User: The target is an acyl carrier protein from Campylobacterota, a small protein that carries growing fatty acid chains. The binder has 79 residues.

Target sequence: MTEEQIMEKLTEILVDEFEVEPEEVTPDANFFTDLDLDSLDAIDLIVGMDKALKISLKAEDAQKIRTAGEFVQLIMSRI

Starting binder: NVLDEVPSEAVRERLRRFIEKIREKLAYLKELREKRGDDEAIATRIARYESWIRAFESVLGGDVDEDSRFLVALILAFA

Folding the sequences together gives this model.
């Protein structure tokens, strides 16, 4: 999968489940301050992406992400 | 047991606080469902979070499901 395909999947989940507007999802968008997710939303998102892409994320790596771009890069490192 | 049988009291307290956060989110989602009518995404989130509560209550009772390990690790990592 490419970076762009992963960003598209992440955007899809954010829009469909978390009521985020598509134009809000940029690489620099902070999940908590820009997209108004709380920690439960972030955990739910991480679990959802892990399952959707069948990757094996490590919790200590995932807890460090703050932005959509950072999450995409973490996922790229695990594919 | 997968969590070394007995979670520490600090771990248990974090799980209890997280269960309360899930219950608060469930209340919000159930209210949202009432306002919007049936929405499959909302219903799926409600079912998922109810399942998470049952899994966490089982962890507090000393029974750890392998599927709960990653979720618990994320909760502890996000503090």
């Amino acid at each position: 999968m490419t970076e762009e395909q992963i960003m598209e999947k992440l955007t899809e989940i954010l829009v469909d489940e978390f009521e985020v507007e598509p134009e809000e999802v940029t690489p620099d968008a902070n999940f908590f301050t820009d997209l108004d997710l709380d920690s439960l939303d972030a955990i739910d998102l991480i679990v959802g992406m892990d399952k959707a892409l069948k990757i094996s994320l490590k919790a200590e790596d995932a807890q460090k992400i703050r932005t959509a771009g950072e999450f995409v890069q973490l996922i790229m490192s695990r594919i | 047991n997968v969590l070394d049988e007995v979670p520490s009291e600090a771990v248990r307290e974090r799980l209890r606080r997280f269960i309360e956060k899930i219950r608060e989110k469930l209340a919000y989602l159930k209210e949202l469902r009432e306002k919007r009518g049936d929405d499959e995404a909302i219903a799926t989130r409600i079912a998922r979070y109810e399942s998470w509560i049952r899994a966490f209550e089982s962890v507090l009772g000393g029974d750890v499901d392998e599927d709960s390990r990653f979720l618990v690790a994320l909760i502890l990592a996000f503090a």

What is the site like?

Reply: It is largely helical, with acidic target residues (E17, E19, D38, D41, D44) beside nonpolar ones (L40, I43, I46, V47, A59). The binder faces it with helices 2, 3 and 4 and its tail. All structures and effects here are computed, not measured by experiment.

User: Would the binder mutations L32S/A41E disrupt binding?

Reply: Yes, weaker binding is predicted. Both positions are peripheral: helix 2 position 32 loses a faint touch on target E19, and E41 in helix 3 sits near target D16 and E17, where like charges may repel. Binder R36 also loses its salt bridge to target E19.

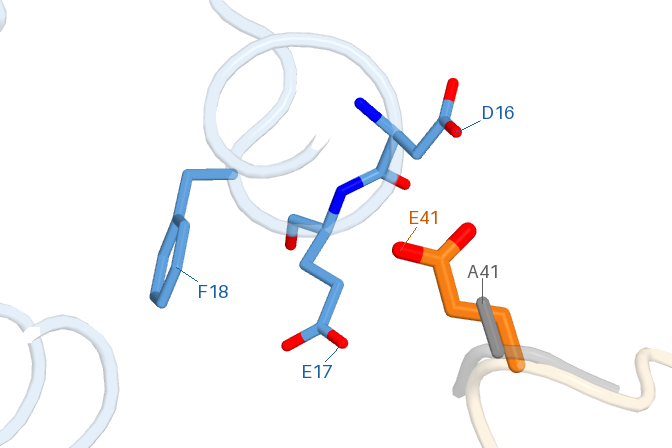
A41E near target D16, E17 and F18, with the old side chain gray, the new one orange and target residues blue. Here and below, any dashes link polar atoms that lie close in one sampled model; the text follows the consensus of the predictions, so the two can differ.

User: What does F18R/K21A/I75L do to binding?

Reply: It is predicted to weaken it. Binder F18, in helix 2, rests on target L40 and I43, whereas arginine hydrogen-bonds to target S39 instead. Losing that nonpolar cover probably outweighs L75 settling against target I43. Position 21 stays marginal.

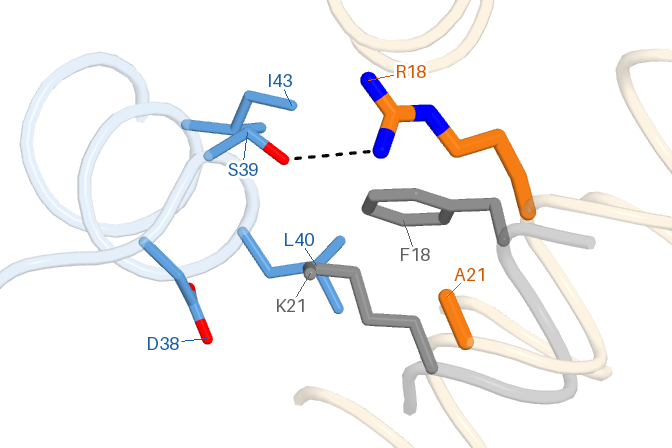
F18R and K21A beside target S39, L40 and I43.

User: Should L32E/F70L/A73I bind worse than the starting design?

Reply: Yes, it is expected to. In helix 4, F70 spans target V47, D50, L57 and A59, while the smaller leucine reaches only D50. I73 gains target A59, but binder L74 loses it, and E32 makes no lasting contact. Thinner packing is a plausible cause.

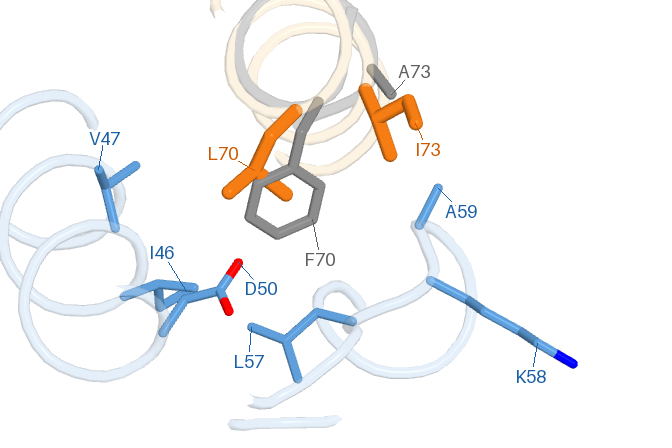
F70L and A73I with target V47, D50, L57 and A59.

User: Is K21N/R45P/L71F predicted to be the better binder?

Reply: No, far worse, and the binder cannot be placed reliably. R45, in helix 3, normally forms salt bridges with target D41 and D44 and hydrogen-bonds to the E17 backbone. Proline can do neither and tends to break helices, making it likelier to be responsible than the changes at marginal positions 21 and 71.

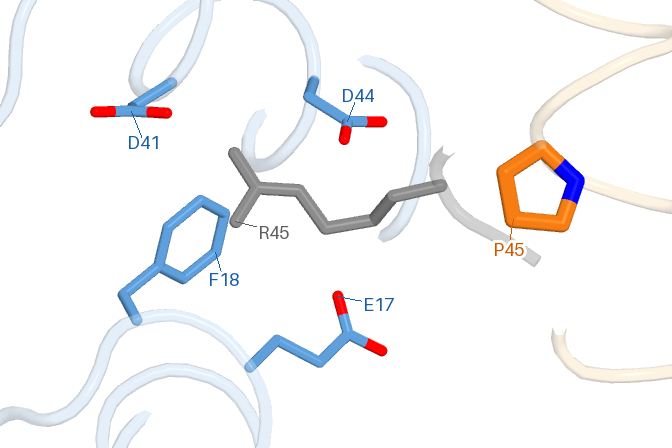
R45P with target E17, F18, D41 and D44.

User: Would K25A/L74F/A77F disrupt binding?

Reply: Yes, the prediction is weaker binding. Alanine removes the salt bridges from helix 2 to target D38 and D41. Both new phenylalanines reach target A62, but position 74 gives up target I43 and A59, and position 77 leaves Q63. Lost charge pairing and shifted packing may both contribute.

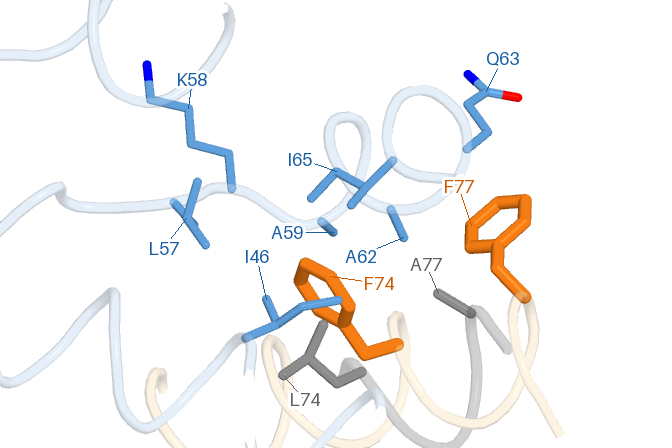
L74F and A77F among target I46, A59, A62 and Q63.

User: How does I22M/K25R affect binding?

Reply: Modelled binding weakens. Both helix 2 positions still touch target L40, and arginine keeps the salt bridges to target D38 and D41. Binder W52 slips from target L40 toward V47, but the contacts offer no clear explanation.

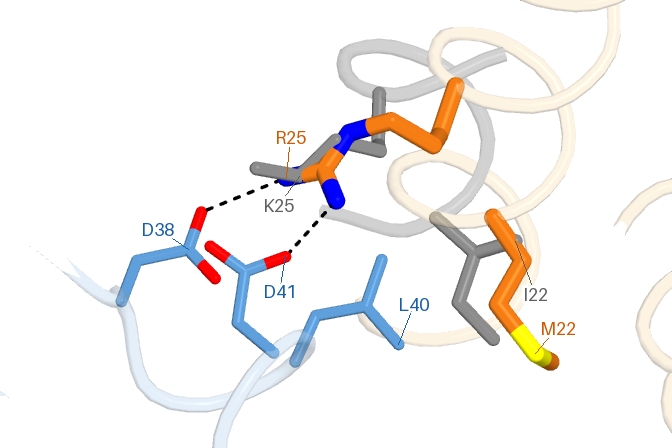
I22M and K25R beside target D38, L40 and D41.

User: Should we expect F18W/A41G to bind worse?

Reply: No, it should bind better, and it becomes the working design. Tryptophan keeps the phenylalanine's hold on target L40 and I43 and extends to S39, while binder L74 gains target A62 and Q63. G41 has no lasting contact, so the larger ring is the likelier source, although neither mutation is tested alone.

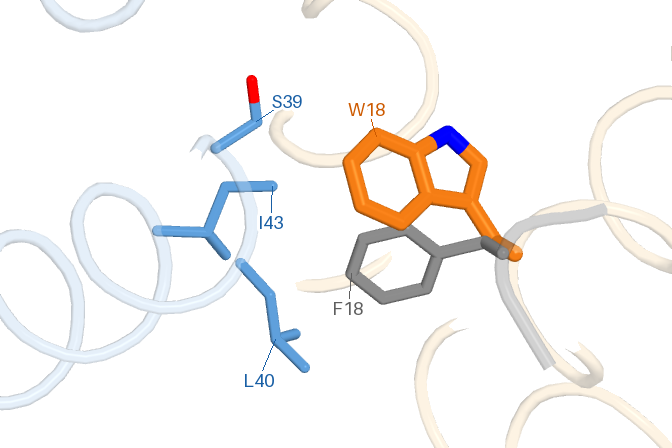
F18W against target S39, L40 and I43.

User: Is K30R/D39S/W52S predicted to improve on that?

Reply: No, it is predicted worse. Positions 30 and 39 stay clear of the target. W52, in helix 3, lies across target L40, I43 and D44, and serine reaches none of them, probably leaving nonpolar surface uncovered. Binder Y49 also loses its hydrogen bond to target D44.

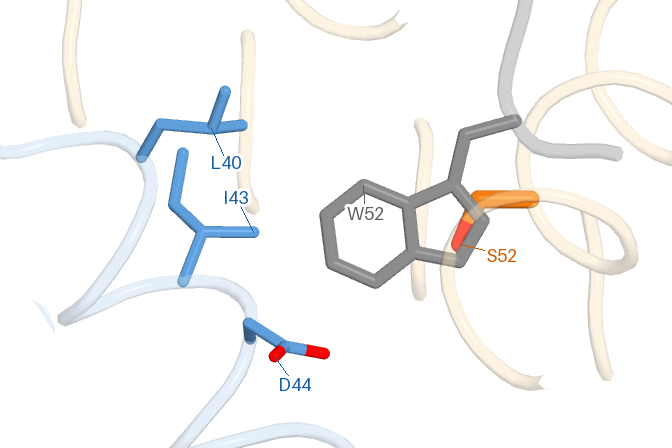
W52S with target L40, I43 and D44.

User: Would K25R/S58G/L71I disrupt binding?

Reply: Yes, according to the prediction. R25 preserves lysine's contacts, I71 still only grazes the target, and position 58 stays away from it. Yet binder F70 loses target V47, and L74 loses A62 and Q63. Glycine might loosen helix 3, though that is conjecture.

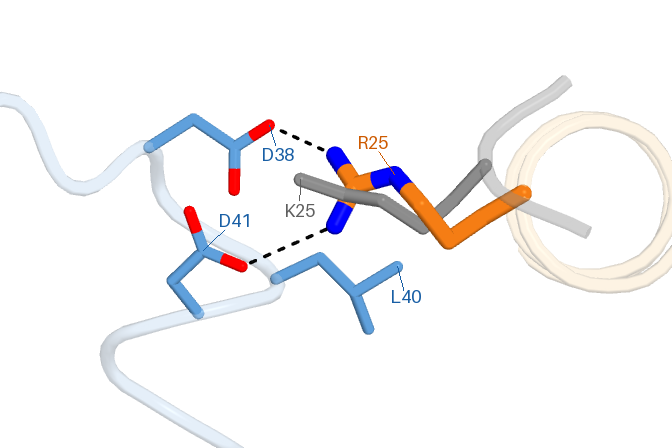
K25R beside target D38, L40 and D41.

User: What does L71V/L74F/F78L do?

Reply: It greatly weakens predicted binding. In the tail, F78 fits against target A42, I43, I46 and Q63; leucine trades A42 and Q63 for A59 and A62. F74 loses target I43, A62 and Q63, and V71 withdraws. This patch seems sensitive to shape, since all the replacements are still nonpolar.

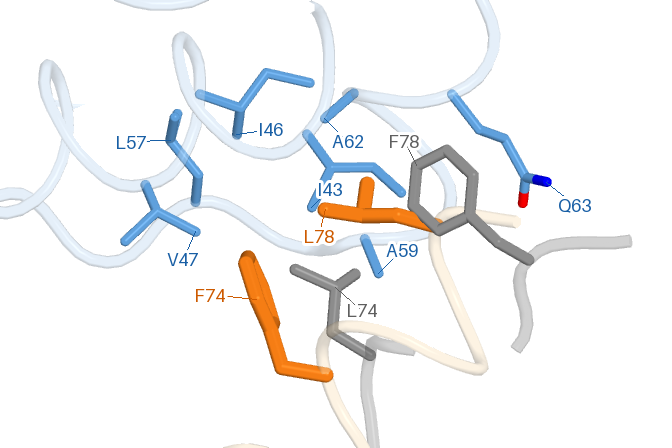
L74F and F78L near target I43, I46, A59 and Q63, with the old binder laid onto the new pose.

User: Should W18I/R45W/Y49N bind worse than the working design?

Reply: Yes, it should bind far worse, and no trustworthy arrangement emerges. It removes the ring covering target L40 and I43, the arginine pairing with target D41 and D44, and the tyrosine bonding to D44. Any of these losses could matter.

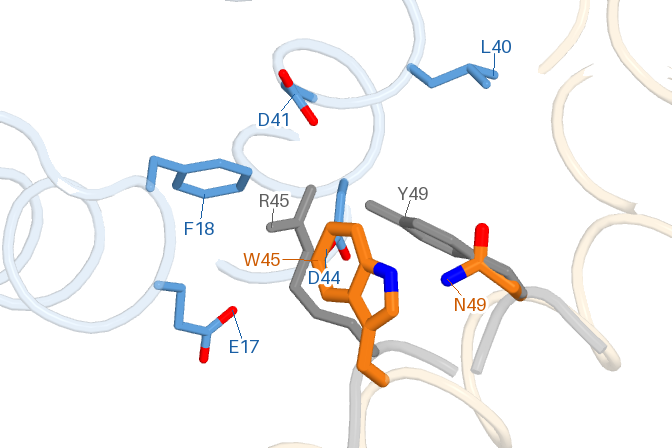
R45W and Y49N with target E17, L40, D41 and D44.

User: Is K25Q/L32M/A77V predicted to bind better?

Reply: No, much worse. Glutamine still touches target L40 but, being neutral, loses the salt bridges to D38 and D41. M32 makes no lasting contact, and V77 adds target A59 while binder L74 loses A62 and Q63. Together with the alanine candidate, this suggests position 25 needs its positive charge.

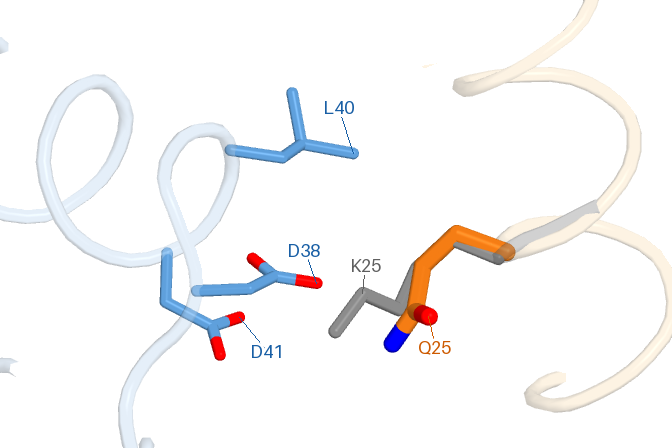
K25Q beside target D38, L40 and D41.

User: Would K25R/Y49L/W52M disrupt binding?

Reply: No, predicted binding improves greatly, making this the working design. R25 keeps its salt bridges. L49 lies against target D44 without tyrosine's hydrogen bond, M52 moves from target L40 and I43 to V47 while keeping D44, and binder R48 gains a hydrogen bond to the D44 backbone. Since K25R also appears in weaker candidates, I suspect the slimmer pair lets helix 3 seat better.

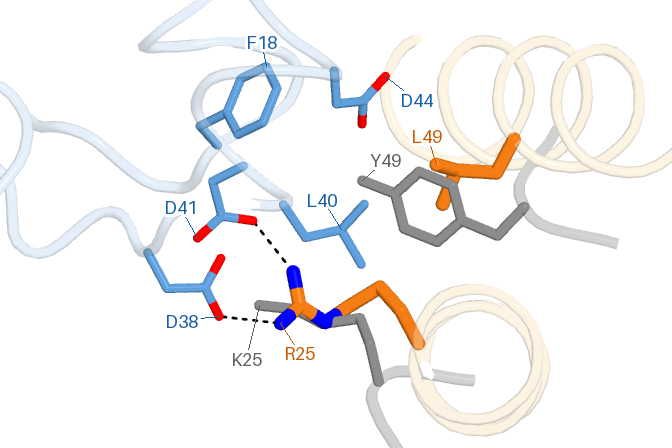
K25R and Y49L with target D38, L40, D41 and D44.

User: What happens to binding with P7K/D67R/A73E?

Reply: It strengthens in the prediction, so these mutations are carried forward too. K7, in helix 1, is away from the interface; R67 and E73, in helix 4, only brush target V47 and A59. Binder Y28 gains a hydrogen bond to target E19. The added net positive charge may suit this acidic target, but direct contacts explain little.

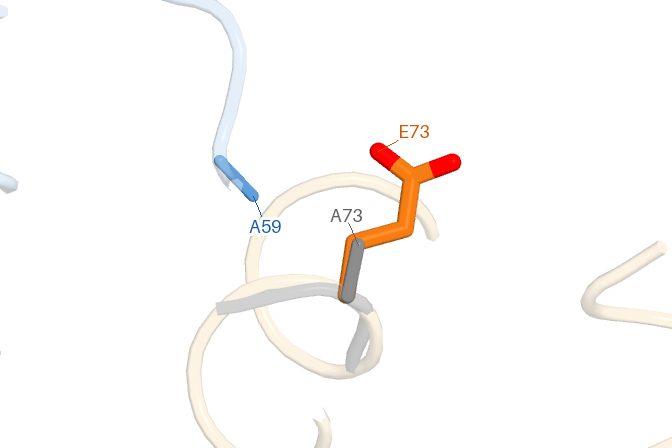
A73E near target A59.

User: Should K21A/Y28E/L32K bind worse?

Reply: No, about the same is expected, so the working design stands. On helix 2, E28 loses tyrosine's hydrogen bond to target E19, while K32 forms a salt bridge with it, perhaps an even exchange. Position 21 still just grazes target L40.

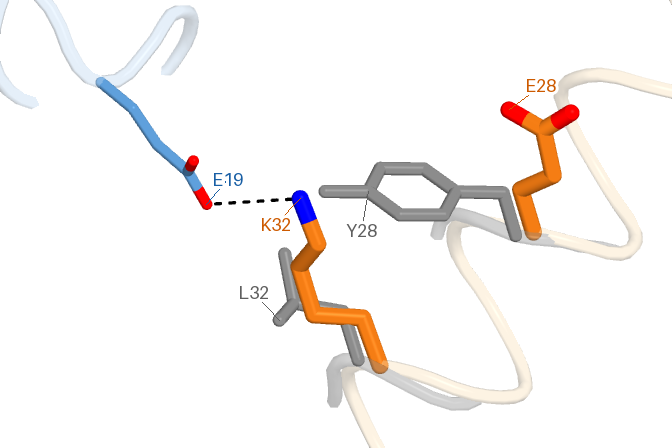
Y28E and L32K near target E19.

User: Is L3R/S51E predicted to be better?

Reply: No, comparable, and it is not kept. R3 makes no lasting contact. Binder E51, in helix 3, gains a salt bridge to target K51, but such pairs at an interface's edge often add little because water competes for them.

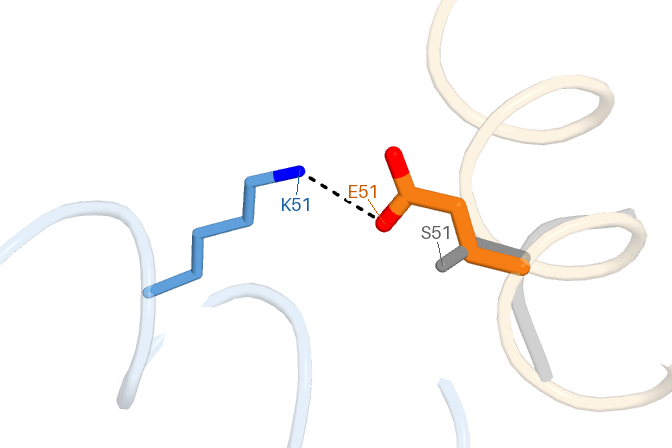
S51E beside target K51.

User: Would L32K/L71V/I75L disrupt binding?

Reply: No, modelled binding looks undisturbed, and the working design stays. K32 again pairs with target E19 as binder Y28 lets go of it. In helix 4, V71 keeps leucine's contact with target V47, and L75 sits more firmly on I43, without evident net benefit.

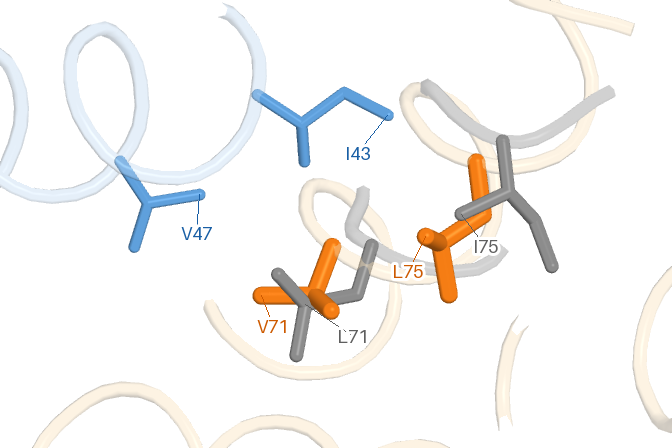
L71V and I75L against target I43 and V47.

User: What does L49Y/M52F/S58A do to binding?

Reply: It sharply weakens it in the prediction. Y49 regains its hydrogen bond to target D44 and touches L40, F52 adds target I43, and A58 stays clear. However, binder R48 loses the target's D44 backbone and G48, and Y28 loses target E19. Despite their extra contacts, the rings may keep helix 3 from seating well.

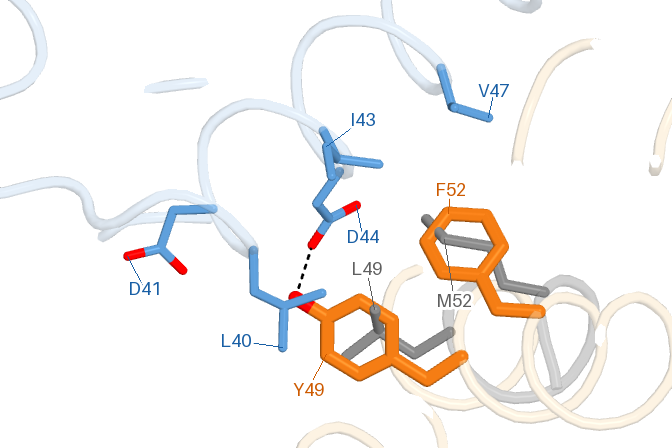
L49Y and M52F with target L40, I43, D44 and V47.

User: Should I22M/F56V bind worse than the working design?

Reply: No, it should bind similarly, and it is not adopted. M22 keeps isoleucine's contact with target L40, and position 56 in helix 3 stays off the target. Binder W18 loses target S39 and I43 while F70 gains I46 and D50, shifts that may offset each other.

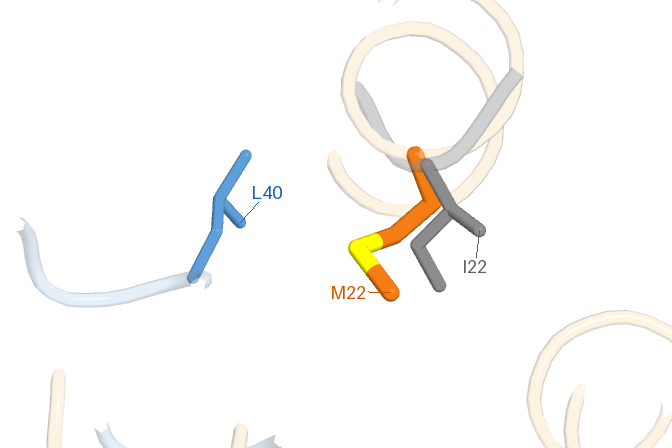
I22M against target L40.

User: Which design is best overall, and what does this target want?

Reply: The best carries P7K/F18W/K25R/A41G/Y49L/W52M/D67R/A73E. It is predicted to bind far better than the start, with a confidently modelled interface.

Final binder: NVLDEVKSEAVRERLRRWIEKIRERLAYLKELREKRGDDEGIATRIARLESMIRAFESVLGGDVDERSRFLVELILAFA

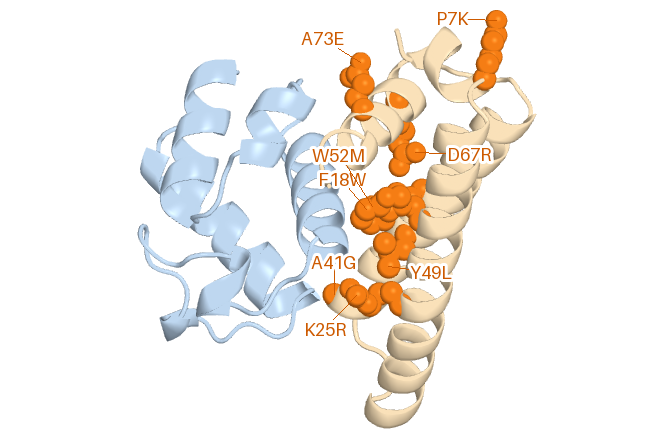
The whole final complex, with the target pale blue, the binder pale orange and side chains that differ from the start as orange spheres.

The predictions favor positive charges facing the target's acids: binder position 25 for D38 and D41, R45 for D41 and D44, and R48 for E17 and D44. They favor a large aromatic at binder position 18 over target L40 and I43, a nonpolar neighbor at 22, and medium nonpolar side chains at 49 and 52 over target D44 and V47. Binder F70, L74 and F78 are best retained on the patch around target I46 and A59.

They disfavor neutralizing binder position 25 or 45, arginine at 18, serine at 52, paired aromatics at 49 and 52, and phenylalanine at 74, while extra salt bridges at the edge bring no clear gain. Because the mutations come in groups, each single-position preference remains an inference.